Scientist: The target is ketopantoate hydroxymethyltransferase from Paenibacillus, possibly one domain of it: MITTKYLQEVAAYTDRRIAKVTLNGSYDITTFTVKKVSTSTIELEYMIKAADINAVSLLQLKASNGDIISSNEVYIPVIADTVIKQFIEVKGV

The starting binder is a nanobody of 115 residues: QLQLVESGGGLVQAGGSMRLSCAASRNIDKDFMGWHRQAPGKQRELVAKIQLDIWMYADSVKGRFTISRDNTKNTVYLQMNSLKVEDTAVYYCAAFVIGQLTEYWGQGTQVTVSS

How does it sit on the target?

Colleague: It has no reliable placement, so I can't assign it any contacts. All structures and binding outcomes here are computed predictions, not experimental measurements. Numbering runs sequentially along each chain, without an antibody scheme.

Scientist: Take that design as the current lead. True or false: I54N changes binding very little.

Colleague: False; predicted binding deteriorates. The replacement puts a polar amide in place of a hydrophobic side chain in CDR2, the nanobody's second binding loop. Neither design docks convincingly, so contacts can't explain the decline.

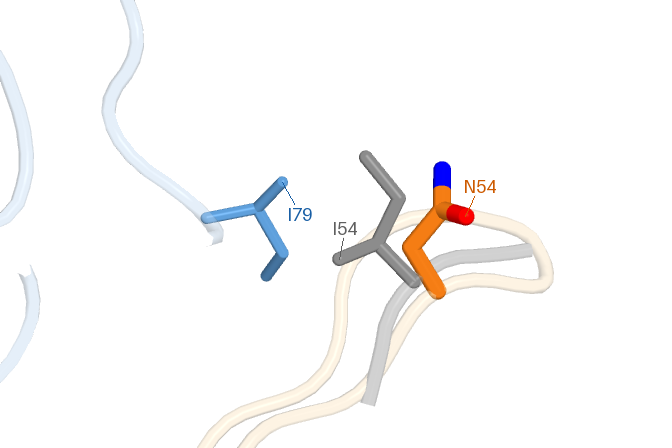
I54N with target I79, the old binder overlaid on the new pose; close-ups show old side chains gray, new ones orange and target residues blue. Only one of the repeated predictions is pictured each time, with dashes for its possible hydrogen bonds; some don't hold up in repeat predictions, and the text doesn't count them.

Scientist: Is binding preserved, improved or reduced following F32V+I54V?

Colleague: Reduced, in the prediction. CDR1 loses an aromatic ring at 32, and position 54 stays hydrophobic but shrinks. Less surface to bury might matter, though the placement remains uncertain.

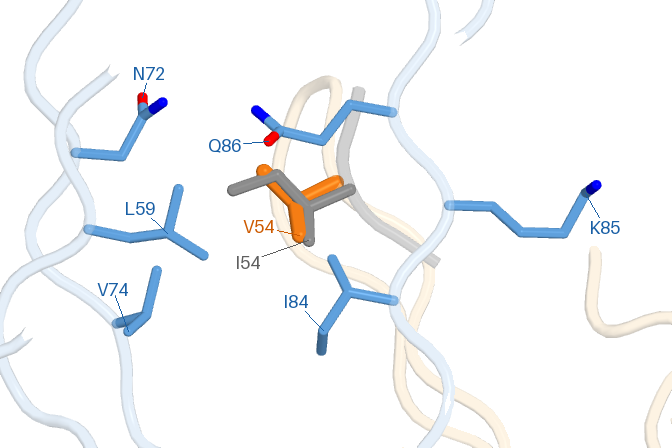
I54V with target N72, V74, I84 and Q86.

Scientist: Does Q51I+W55Y improve complementarity at the interface?

Colleague: No, modelled binding worsens. CDR2 gives up a hydrogen-bonding amide at 51 and takes a smaller aromatic at 55. Without a dependable pose, I can't tie either to a target residue.

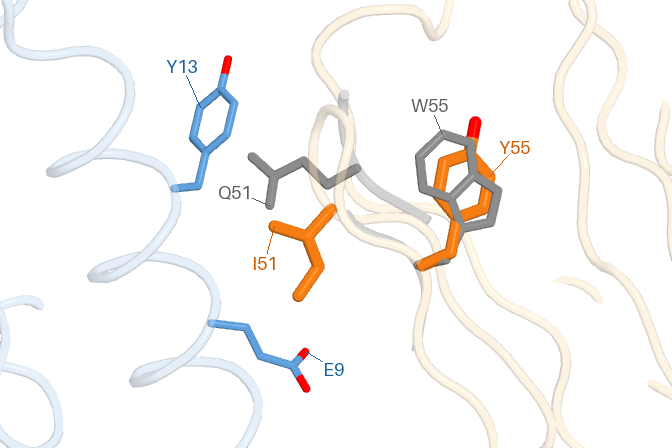
Q51I+W55Y with target E9 and Y13, the old binder overlaid on the new pose.

Scientist: Which way does binding move, if at all, with D53G+W55T?

Colleague: Downward: computed binding deteriorates. CDR2 sheds a negative charge and a large ring and still finds no clear site. The starting design remains the current lead.

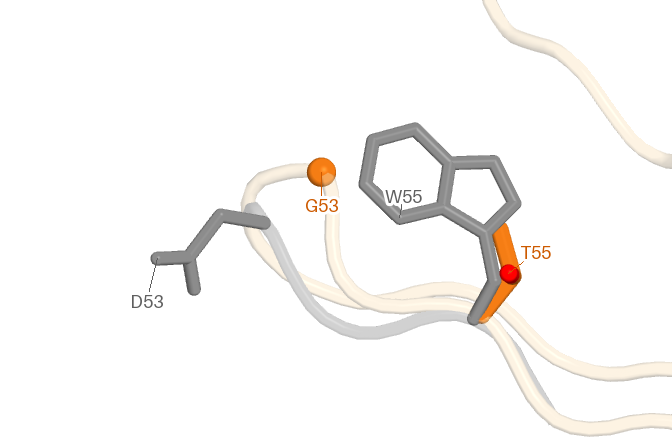
D53G+W55T, the old binder overlaid on the new pose, with no target residue close enough to draw.

Scientist: True or false: D53N+F96M makes little difference.

Colleague: False; predicted binding improves, and a defined pose appears. Binder N53 pairs its backbone with that of F87, in a target strand, and makes a further hydrogen bond to the same backbone. In CDR3, M96 rests against Y75 in a target loop. Asparagine's side chain can donate a hydrogen bond where aspartate's cannot, which may help, but the replacements arrive together and neither gets sole credit. Both carry forward in the current lead.

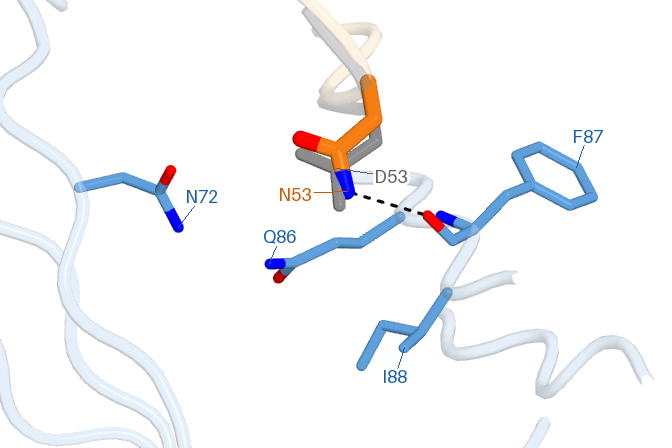
D53N with target N72, Q86, F87 and I88.

Scientist: Does I54L+Y57I preserve, improve or reduce binding?

Colleague: It sharply reduces predicted binding. In the current lead, I54 lies against target N72 and Q86, while Y57 pairs its backbone with target V83 and leans on K85. The mutant has no settled pose. Isoleucine may be a poor substitute for a flat ring along the lysine's hydrocarbon stem, though I54L could contribute.

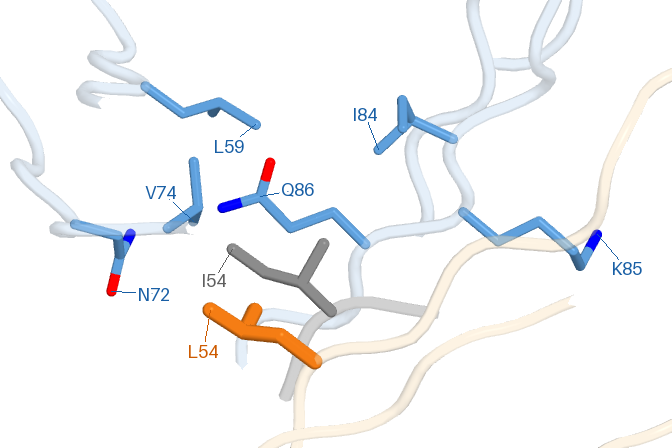
I54L overlaid on the earlier pose, with target N72, I84 and Q86.

Scientist: Does Y57V+M96L give a better fit?

Colleague: No, modelled binding is far worse, and the placement becomes unreliable. The ring beside target K85 goes again, and the flexible methionine against target Y75 becomes a branched leucine. Both new side chains are hydrophobic, so that property alone seems insufficient for this pair.

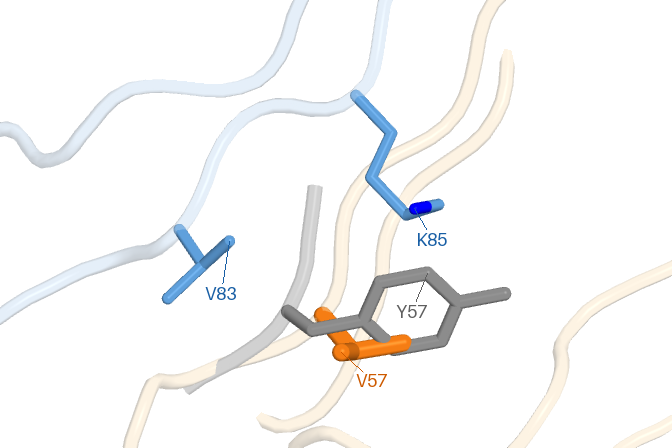
Y57V overlaid on the earlier pose, with target V83 and K85.

Scientist: For M56Y+M96F, what is the direction of any change?

Colleague: Steeply downward, as computed, with no trustworthy pose. Binder M56 normally nestles against target I76 and I84, and M96 against Y75. Rigid rings may fit badly where methionines can bend, but their effects aren't separated here.

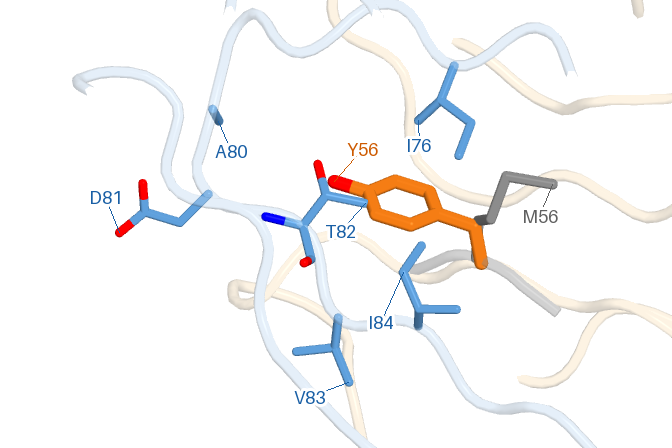
M56Y overlaid on the earlier pose, with target I76, A80 and I84.

Scientist: True or false: Q51M+Y57F leaves binding much the same.

Colleague: False; predicted binding falls greatly, and docking turns uncertain. Binder Q51 touches target V74 and hydrogen-bonds to the backbone of Y75. Methionine has similar reach but cannot donate that bond, a plausible cost. Position 57 loses only its hydroxyl, yet I can't assume that is harmless.

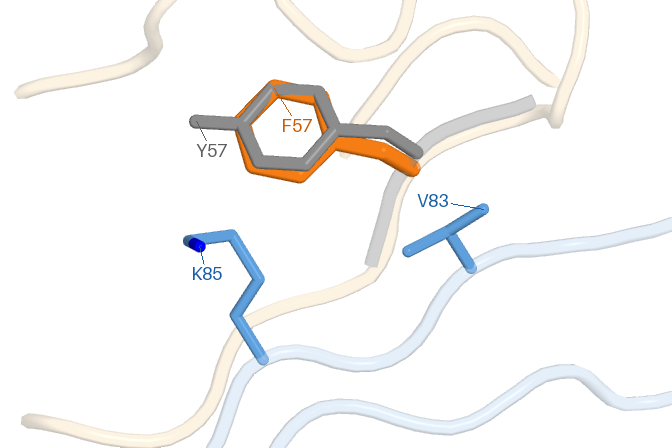
Y57F overlaid on the earlier pose, with target V83 and K85.

Scientist: Is binding preserved, improved or reduced with Q51G+E103R?

Colleague: Much reduced, in the model, which no longer places the binder securely. Glycine removes the side chain that reaches target V74 and Y75. In CDR3, E103 only grazes target Y75, so I suspect position 51 more, without excluding the charge reversal.

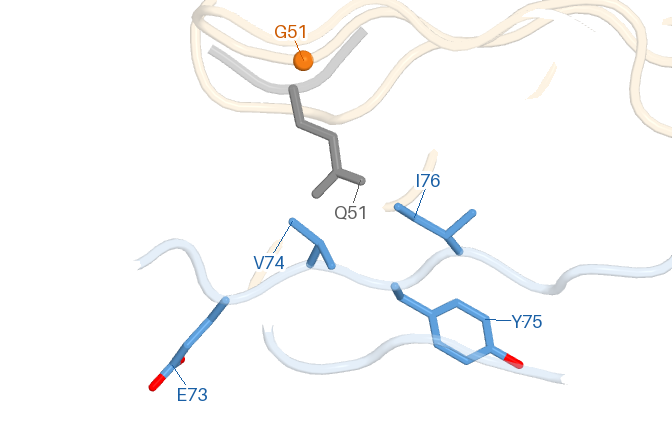
Q51G with target E73, V74, Y75 and I76.

Scientist: Does Y57M+A58K improve complementarity?

Colleague: No, expected binding worsens greatly, leaving no clear pose. Binder A58 just brushes target D81 and T82. A lysine there could in principle pair with the aspartate, but no benefit shows when the ring against target K85 is also removed.

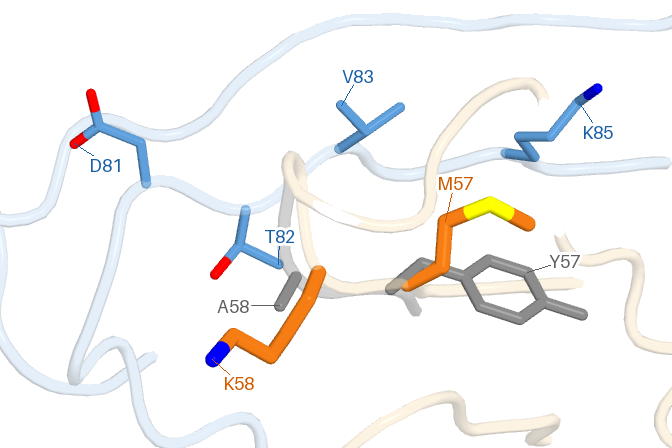
Y57M+A58K with target D81, T82, V83 and K85.

Scientist: Which way does Q51Y alone take binding?

Colleague: Far downward, by prediction, and the pose is no longer credible. This isolates position 51. Tyrosine can hydrogen-bond, but its bulky ring probably cannot present a donor to the target's Y75 backbone as the slender glutamine does.

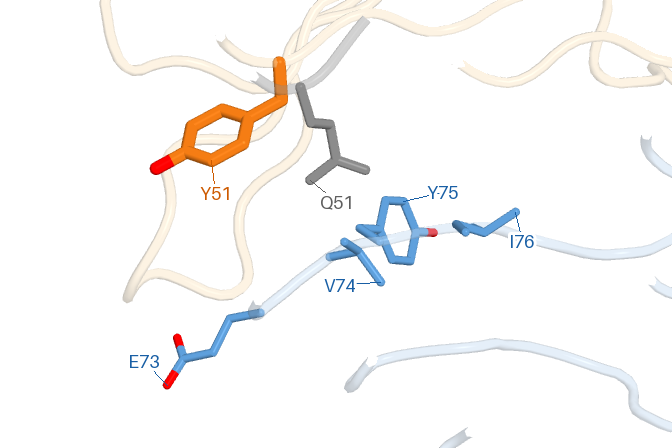
Q51Y overlaid on the earlier pose, with target E73, V74, Y75 and I76.

Scientist: True or false: against the current lead, Q51Y+M96F changes little.

Colleague: False; computed binding deteriorates severely, again without a firm placement. Both binder positions contact target Y75 in the current lead, and restoring phenylalanine at 96 does not rescue the tyrosine at 51.

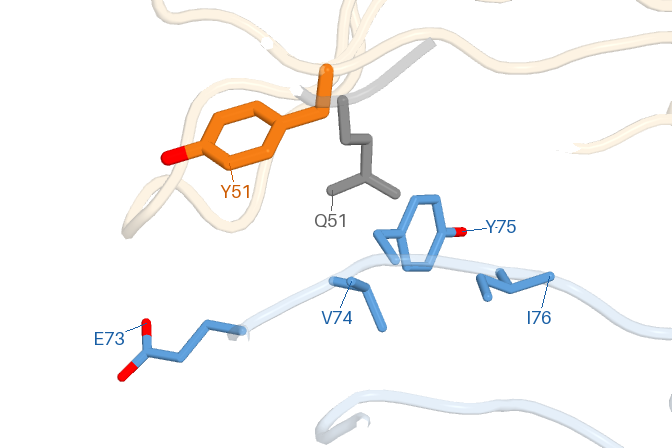
Q51Y from the double mutant, overlaid on the earlier pose, with target V74 and Y75.

Scientist: Following I54N+E103Y, is binding preserved, improved or reduced?

Colleague: Strongly reduced, in the prediction. The hydrophobic side chain against target N72 and Q86 turns polar, and a ring replaces the glutamate skimming target Y75. Lost packing or new crowding could be responsible, but the mutant's pose is too doubtful to tell.

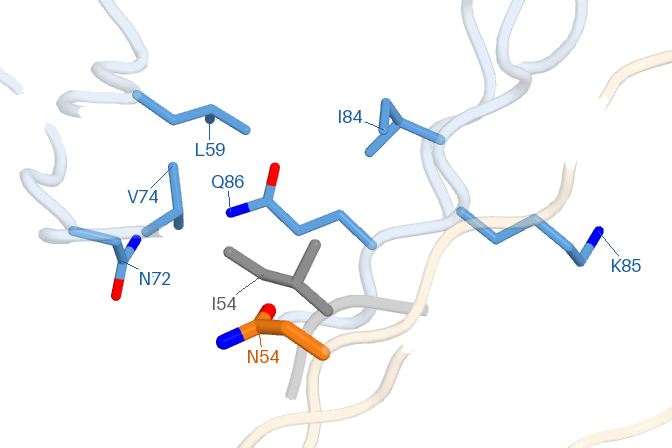
I54N overlaid on the earlier pose, with target N72, V74 and Q86.

Scientist: Does L52G improve the fit?

Colleague: Yes, in that predicted binding improves. Neither leucine nor glycine at this CDR2 position touches the target consistently, so contacts don't explain it. Glycine may let the loop bend more comfortably between Q51 and N53, which both engage the target. L52G joins the current lead.

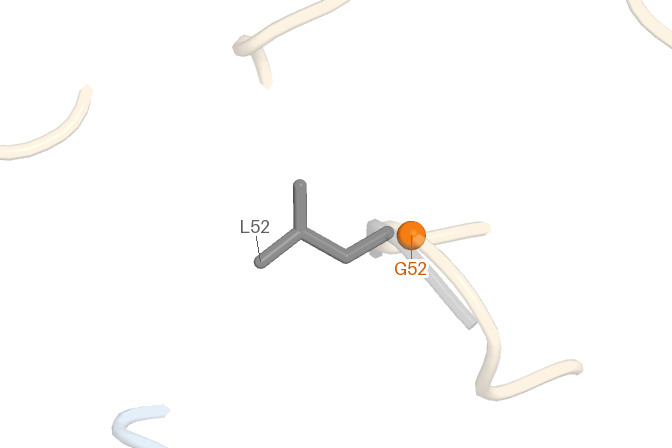
L52G, with no target residue close enough to draw.

Scientist: For M33E+I54L, which direction does binding take?

Colleague: Upward: modelled binding improves greatly, and both replacements are kept. Position 33 in CDR1 has no persistent target contact before or after. L54 keeps the contact with target Q86 but drops N72. Elsewhere, the binder's framework E45 now meets target I79, while M96 leaves target Y75. That suggests a shift in seating, though it doesn't clearly explain the gain or credit either replacement. I54L also appears in the much poorer mutant with Y57I, so a pair's result is no verdict on each member.

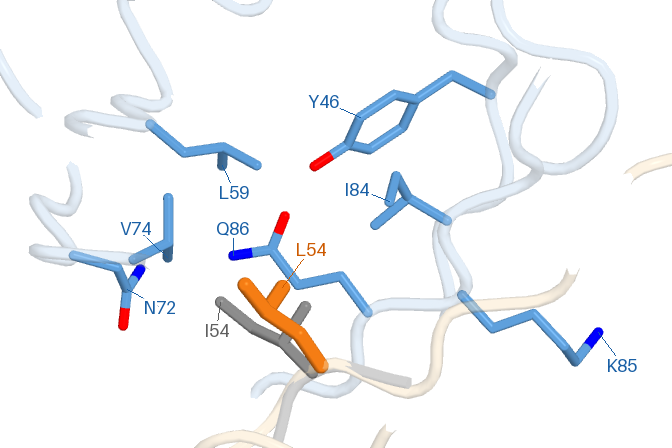
I54L with target Y46, N72, I84 and Q86.

Scientist: True or false: W55T+M56I changes binding very little.

Colleague: False; predicted binding drops steeply, although the pose stays defined. T55 keeps the backbone hydrogen bond to target K85 but loses tryptophan's packing against F87. I56 still touches target I76 and I84, while binder E45 parts from target I79. The missing aromatic contact is the likeliest cause, though branching at 56 may add to it.

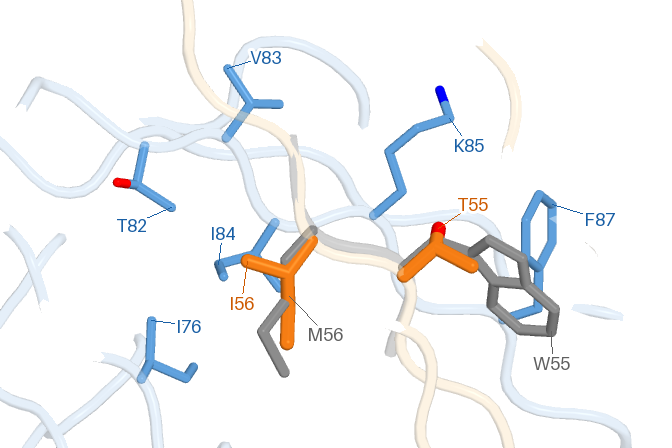
W55T+M56I with target I76, I84, K85 and F87.

Scientist: Is binding preserved, improved or reduced by Q51F?

Colleague: Greatly reduced, as computed, with no dependable placement. In the current lead, Q51 hydrogen-bonds to the backbones of target E73 and Y75 and lies against V74. Phenylalanine's ring cannot make those bonds. Together with Q51Y, this suggests the site favors a slim polar side chain.

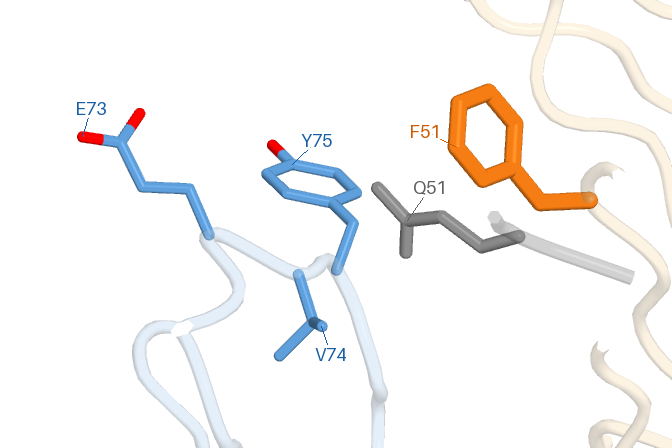
Q51F overlaid on the earlier pose, with target E73, V74 and Y75.

Scientist: Does F32V+K49F improve complementarity?

Colleague: No, predicted binding is far worse, and the pose is unresolved. Binder F32 presses against target Y75, while K49 in CDR2 hydrogen-bonds to that residue's backbone. Removing both the ring and the donor probably loosens the hold on this loop, in unknown shares.

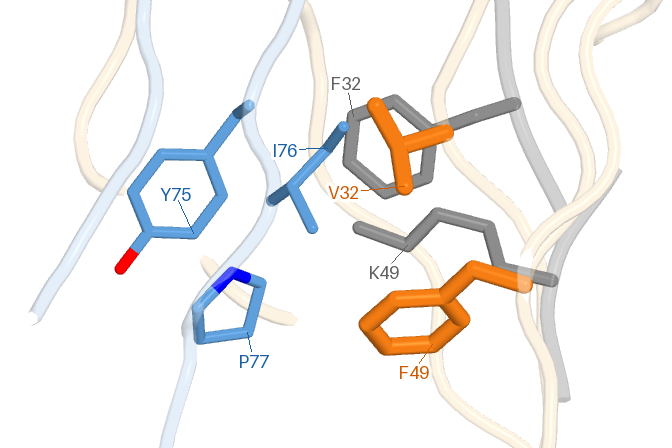
F32V+K49F with target Y75, I76 and P77.

Scientist: Which design ranks highest overall?

Colleague: The one carrying M33E+L52G+D53N+I54L+F96M, with a confidently modelled interface and far better predicted binding than the start: QLQLVESGGGLVQAGGSMRLSCAASRNIDKDFEGWHRQAPGKQRELVAKIQGNLWMYADSVKGRFTISRDNTKNTVYLQMNSLKVEDTAVYYCAAMVIGQLTEYWGQGTQVTVSS

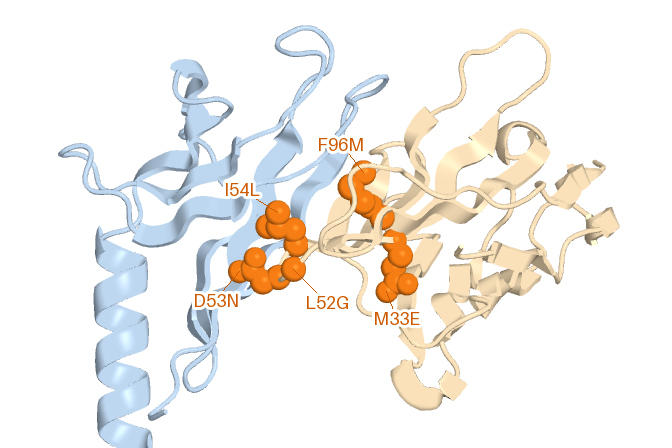
The whole final complex, target pale blue and binder pale orange, with side chains that differ from the start as orange spheres.

Scientist: What does this target want from a binder?

Colleague: The predictions favor a CDR2 that runs alongside a target strand, with binder N53, W55 and Y57 pairing backbone to backbone with target F87, K85 and V83. The framework extends the interface: D59 pairs with target D81 and touches M47, while binder K62 and E45 meet target V83 and I79.

For side chains, they favor an amide at 53, a large aromatic at 55 against target F87, leucine at 54 against target Q86, a flexible hydrophobe at 56 against target I76 and I84, and tyrosine at 57. Around target Y75, they favor a ring at 32 and hydrogen-bond donors at 49 and 51. Glycine at 52 helps without steady contact, and glutamate at 33 is supported only together with L54.

The clearest thing to avoid is an aromatic in place of Q51. Shrinking W55, replacing Y57 or M56, and giving up F32 and K49 also go with weaker predicted binding, though that evidence comes from paired replacements.